# Shaping a minibinder for an SRPBCC family protein

The target is an SRPBCC family protein from Actinomycetota.

Target sequence: MNLSKFAVTIEINSNIEKVWQELTNWEAQSKWMLLTKVWSHRTTNHLGTKIFAFTGVAPQNFPITKRNAFPRLGILDEMEITEWLPPTFCKVVHTGKVIKGMGTFELVKISDQKIRFNWYEEIEAPTLVLALIRPGILLSVRFSLWRFARSVA

Starting binder sequence: SDKEFNALSKEEQKSIFGSLAAVMFGEVAEMLAFAYEEGDTEFIEALEAAKAKAEVATVEVFAAVN

The structures and binding effects described here are computed predictions that only experiments could confirm.

## Along the binder's second helix

What does Glu4→Trp + Met31→Ser do to the starting design? In the binder's first helix, Glu4 forms a salt bridge with target Lys100, while Met31 in the second nestles among target Leu34, Leu139, Ser140 and Phe143. The variant ranks far lower and cannot be placed reliably on the target, so the start remains the working design. Losing either the charge pair or the hydrophobic packing could be responsible.

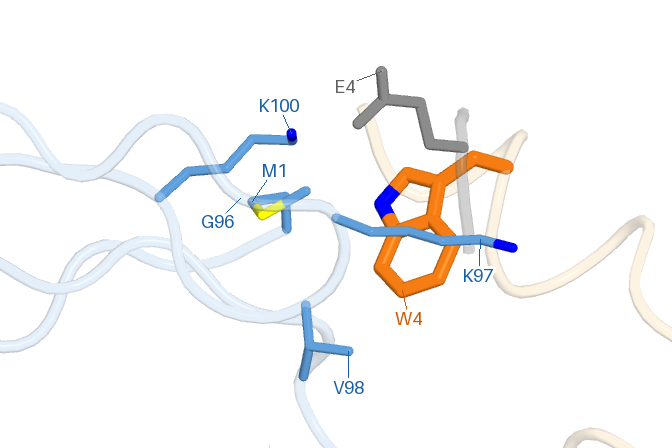
Glu4→Trp near target Lys97, Val98 and Lys100, with the old side chain in gray, the new one in orange and target residues in blue. The close-ups each come from a single predicted structure, whose polar contacts are dashed; a bond that most other predictions lack is treated as absent in the text.

How does Val23→Tyr fare? The binder's valine rests against target Thr55 and Gly74. With this substitution alone, the modelled interaction gets much weaker, and no dependable binding arrangement emerges. Packing against glycine brings a side chain close to the target's backbone, probably leaving too little room for a tyrosine ring.

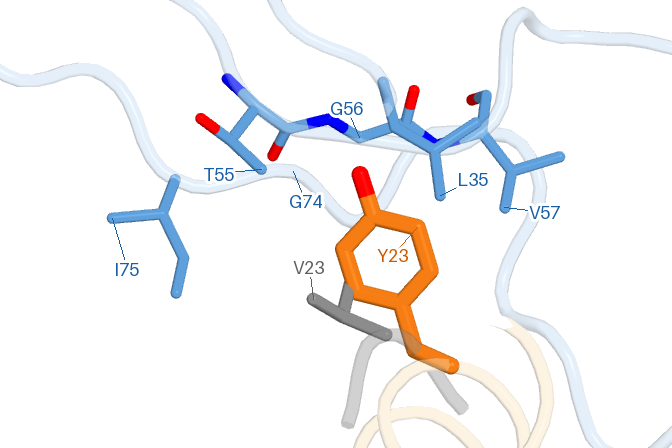
Val23→Tyr beside target Thr55, Gly74 and Ile75.

What happens with Leu20→Arg + Met24→Arg? Binder Leu20 sits against target Ile75, Val129 and Leu132, and Met24 just grazes that same leucine. This variant is expected to be a far weaker binder, and its position on the target is uncertain. Burying charged groups against a greasy surface is likely costly, although the effects of the two arginines cannot be separated.

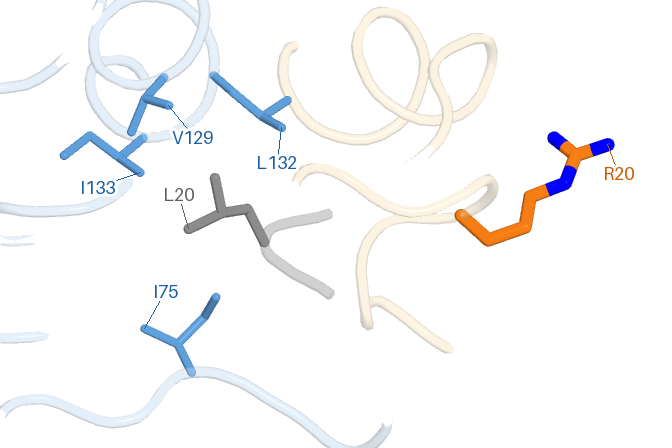
Leu20→Arg, overlaid on the earlier design's pose, with target Ile75, Val129, Leu132 and Ile133.

And Glu12→Ile + Phe17→Gly? Binder Glu12 has no lasting contact with the target, whereas Phe17 covers target Leu128, Val129 and Leu132. The pair ranks far lower and yields no trustworthy model of the complex. Glycine is the likelier cause, since it both removes a packing side chain and tends to destabilize helices, but it is not tested alone.

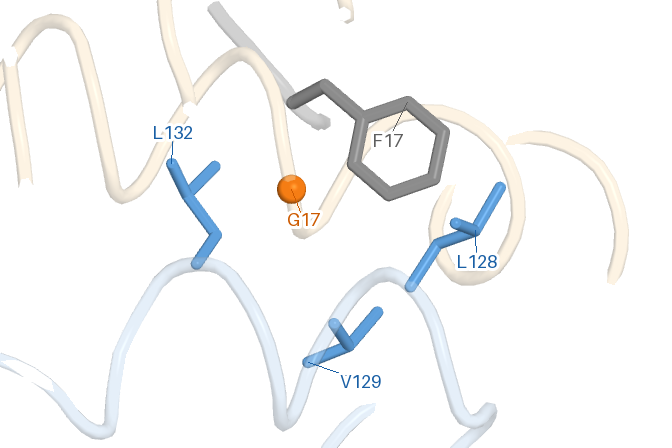
Phe17→Gly, overlaid on the earlier design's pose, with target Leu128, Val129 and Leu132.

## Around the target's Leu139 and Phe143

What comes of Phe34→Glu + Leu47→Val? Binder Phe34 lies against the rings of target Phe143 and Trp146, and Leu47, in the third helix, brushes target Leu139. The modelled interaction gets far weaker. Glu34 still touches Phe143 and forms salt bridges with target Arg147 and Arg150, but loses Trp146, while Val47 remains marginal. Those charge pairs may be poor compensation for aromatic packing, though the valine could also contribute.

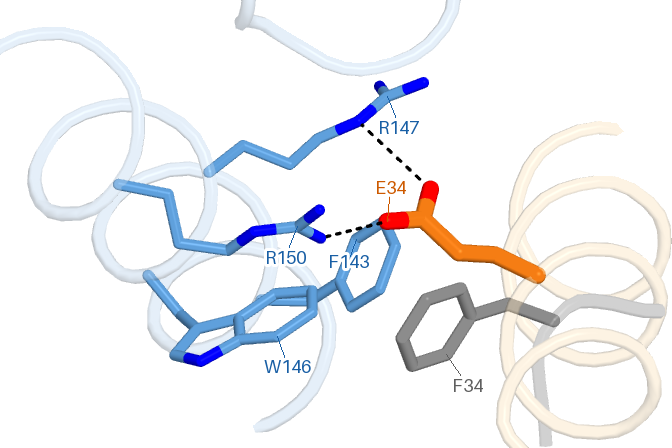
Phe34→Glu among target Phe143, Trp146, Arg147 and Arg150.

Where does Phe17→Leu + Ala46→Gln land? Binder Phe17 meets target Leu128, Val129 and Leu132, while Ala46 scarcely reaches target Leu139. The variant ranks higher and becomes the working design. Leu17 keeps the phenylalanine's partners, Gln46 packs against Leu139, and binder Met24 settles onto Leu132. Position 17 apparently needs no aromatic ring, and the gain could come from a better fit there, the longer reach at 46, or both.

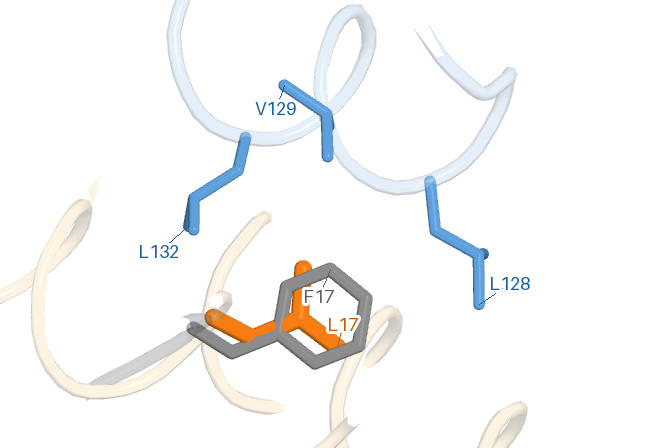
Phe17→Leu facing target Leu128, Val129 and Leu132.

What is the effect of Phe34→His + Thr41→Lys? Binder Phe34 contacts target Phe143 and Trp146, and Thr41 has no consistent partner. The ranking hardly moves, so neither substitution is kept. His34 holds on to both aromatic neighbors, and Lys41 stays uninvolved. Set beside the glutamate variant, this suggests that a flat ring suits position 34, even a fairly polar one.

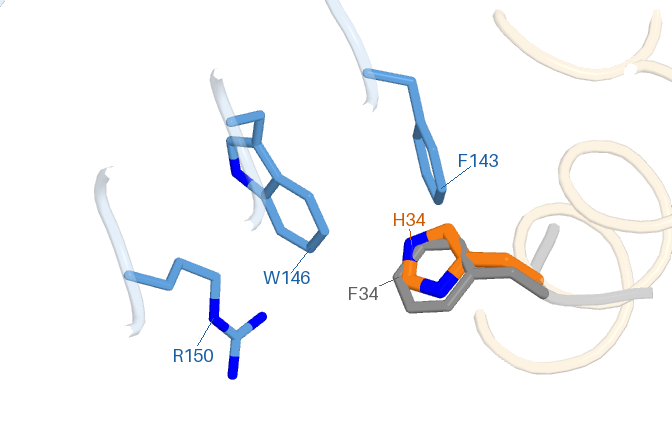
Phe34→His with target Phe143, Trp146 and Arg150.

How does Met31→Val compare with the working design? The binder's methionine spans target Leu34, Leu139, Ser140 and Phe143. A much weaker binder is expected from this change. Of those partners, Val31 retains only Phe143. Binder Glu30 also loses its salt bridge to target Arg147, and Lys53 leaves target Pro135, though some new packing appears elsewhere. A short, branched side chain probably cannot fill the space that flexible methionine occupies, which also fits the earlier serine variant.

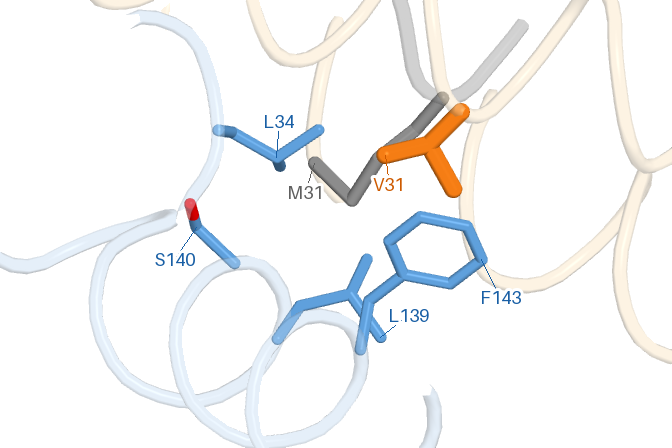
Met31→Val amid target Leu34, Leu139, Ser140 and Phe143.

## Hydrogen bonds to the target's Thr127 and Ser140

Does Asp2→Ile change anything? The binder's aspartate hydrogen-bonds to target Asn2 and Thr127. Predicted binding stays about level, and the working design keeps aspartate. Ile2 instead leans on target Asn2, Ala125 and Pro126, while binder Ser1 gains a backbone hydrogen bond to target Lys97. The new contacts may roughly repay the lost ones.

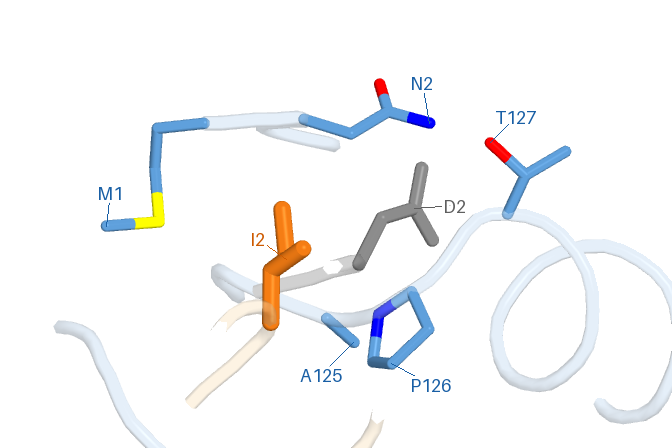
Asp2→Ile near target Asn2, Ala125, Pro126 and Thr127.

What about Asp2→Tyr + Glu27→Tyr? Binder Asp2 makes the hydrogen bonds just described, while Glu27 lies along target Leu34 and Leu35 and hydrogen-bonds to Ser140. This variant ranks lower. Tyr2 touches target Met1 and Pro126, and Tyr27 contacts target Leu34, Thr55 and Ser140, hydrogen-bonding to the leucine's backbone. Meanwhile, binder Met24 and Met31 lose some packing and Glu30 loses its salt bridge. The ring at 27 may unsettle its neighbors, though Tyr2 could share the blame.

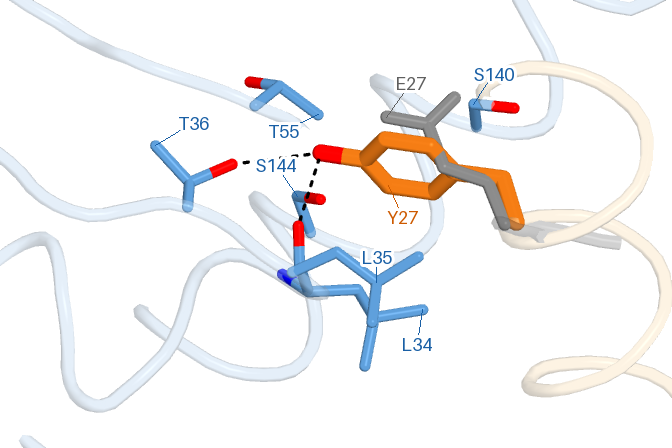
Glu27→Tyr with target Leu34, Leu35, Thr55 and Ser140.

## The target's surface near Gly136

How does Ala54→Thr turn out? This alanine in the binder's third helix only skims target Pro135. The modelled interaction gets stronger, and Thr54 joins the working design. The threonine makes only glancing contact with target Leu132, Pro135 and Gly136. Elsewhere, binder Leu20 gains target Ile133, Met24 moves from Leu132 to Ile133 and Gly136, and Leu17 lets go of Leu132. The benefit may therefore be indirect, arising from how the second helix is seated.

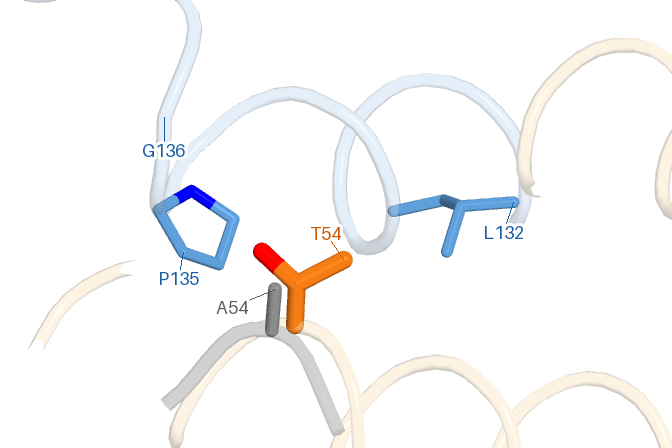
Ala54→Thr beside target Leu132, Pro135 and Gly136.

What follows from Val28→Tyr? The binder's valine has no regular contact with the target. The variant ranks about the same and is set aside. Tyr28 reaches target Gly136 and hydrogen-bonds to its backbone, while binder Leu17 and Val61 pick up target Leu132. These added contacts do not explain the unchanged ranking.

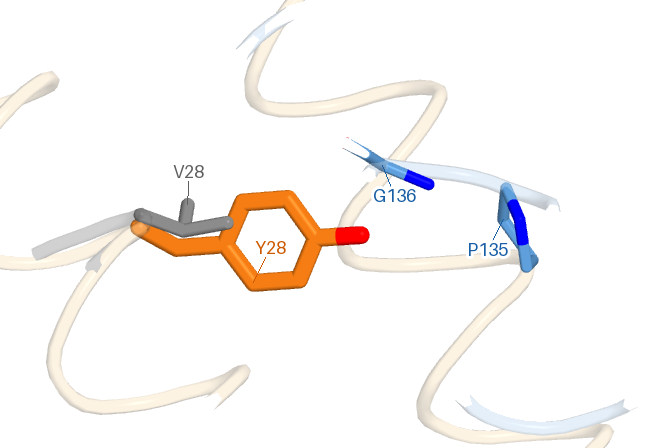
Val28→Tyr next to target Pro135 and Gly136.

Does Gln46→Ile make a difference? In the current working design, binder Gln46 only brushes target Leu139. Expected binding is essentially unchanged, so glutamine stays. Ile46 packs more fully against the leucine, but this contact may be too peripheral to matter much.

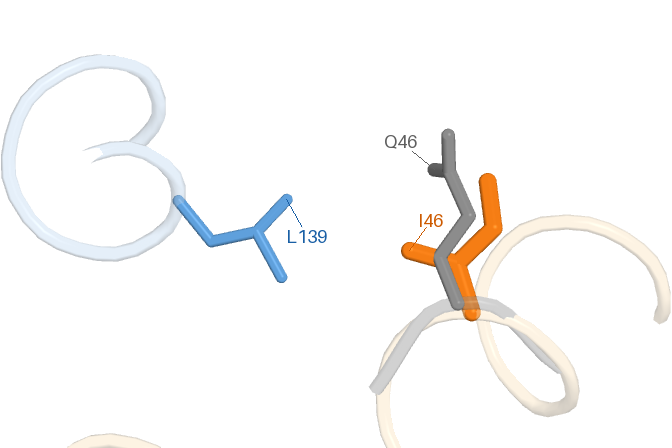
Gln46→Ile alongside target Leu139.

## The target's Thr55 patch and the binder's third helix

Where does Val23→Asn + Met24→Trp rank? Binder Val23 touches target Thr55 and Gly74, and Met24 now rests on target Ile133 and Gly136. The pair ranks lower. Asn23 hydrogen-bonds to the backbone of Thr55 but leaves Gly74, and Trp24 keeps only Gly136. Binder Leu20, Met31 and Ala57 lose some packing, although Ser15 and Leu17 gain contacts. Tryptophan's bulk may disturb the fit, but an effect of the asparagine cannot be excluded.

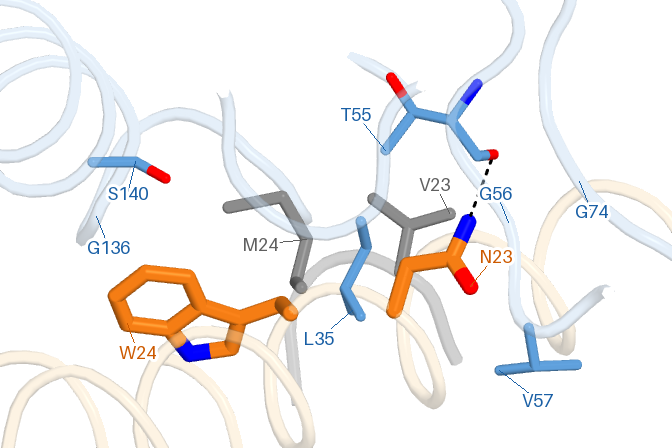
Val23→Asn + Met24→Trp with target Thr55, Gly74, Gly136 and Ser140.

How does the interface respond to Phe43→Thr + Ala57→Ser? In the binder's third helix, Phe43 meets target Phe143 and Ala57 meets target Leu132. The result is expected to be a weaker binder. Thr43 makes no persistent contact, Ser57 hydrogen-bonds to the backbone of target Ala131, and binder Ala64 slips off target Leu128. The lost nonpolar packing plausibly outweighs the new bond, with each substitution's share unknown.

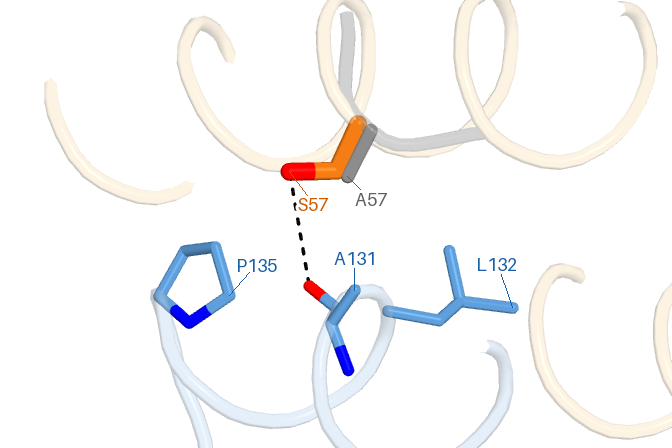
Ala57→Ser near target Ala131, Leu132 and Pro135.

What does Leu20→Thr + Val23→Asp do? Binder Leu20 contacts target Ile75, Val129, Leu132 and Ile133, while Val23 sits against target Thr55 and Gly74. The modelled interaction gets stronger, and both substitutions enter the working design. Thr20 retains only Leu132 and Asp23 only Thr55. Binder Ser15, Leu17 and Ser19 gain packing on target Pro71, Leu132 and Ile75, respectively, while binder Ala57 and Ala64 lose contacts. The start of the second helix may sit closer, but the contacts do not clearly account for the gain.

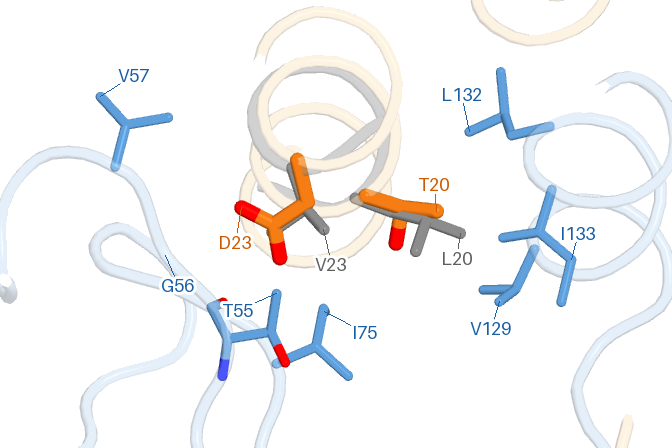
Leu20→Thr + Val23→Asp with target Thr55, Ile75, Val129, Leu132 and Ile133.

## The interface as a whole

The best design overall carries Phe17→Leu + Leu20→Thr + Val23→Asp + Ala46→Gln + Ala54→Thr. It ranks far higher than the start, and its interface is predicted with confidence.

Final binder sequence: SDKEFNALSKEEQKSILGSTAADMFGEVAEMLAFAYEEGDTEFIEQLEAAKAKTEVATVEVFAAVN

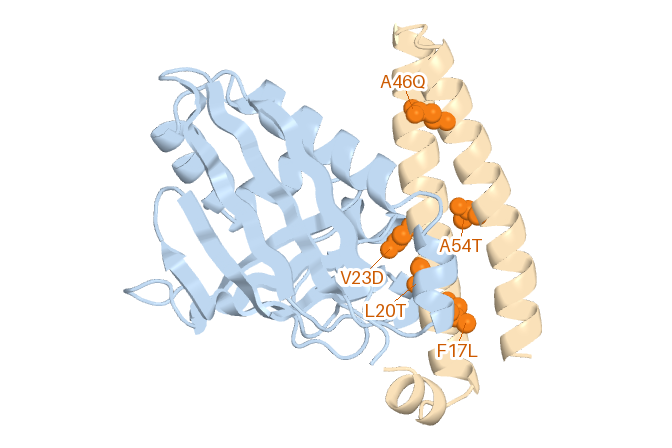
The final complex, with the target in pale blue, the binder in pale orange and side chains that differ from the start as orange spheres.

The predictions favor a largely hydrophobic interface carried by the binder's second helix. Position 31 suits a long, flexible methionine reaching between target Leu34, Leu139 and Phe143. Variants with paired substitutions point to leucine at 17 against target Leu128, Val129 and Leu132, methionine at 24, and rings at 34 and 43 beside target Phe143. Around this core, the best design keeps Glu27 hydrogen-bonded to target Ser140 and Glu4 paired with target Lys100.

Compact polar residues are favored in places: threonine at binder position 54, and threonine at 20 together with aspartate at 23. Isoleucine at 2 or 46 and tyrosine at 28 are tolerated without predicted benefit. The clearest things to avoid are a bulky ring at 23 and a short side chain at 31. Less directly, the predictions argue against glycine at 17, arginines at 20 and 24, large rings at 24 or 27, and giving up the rings at 34 or 43.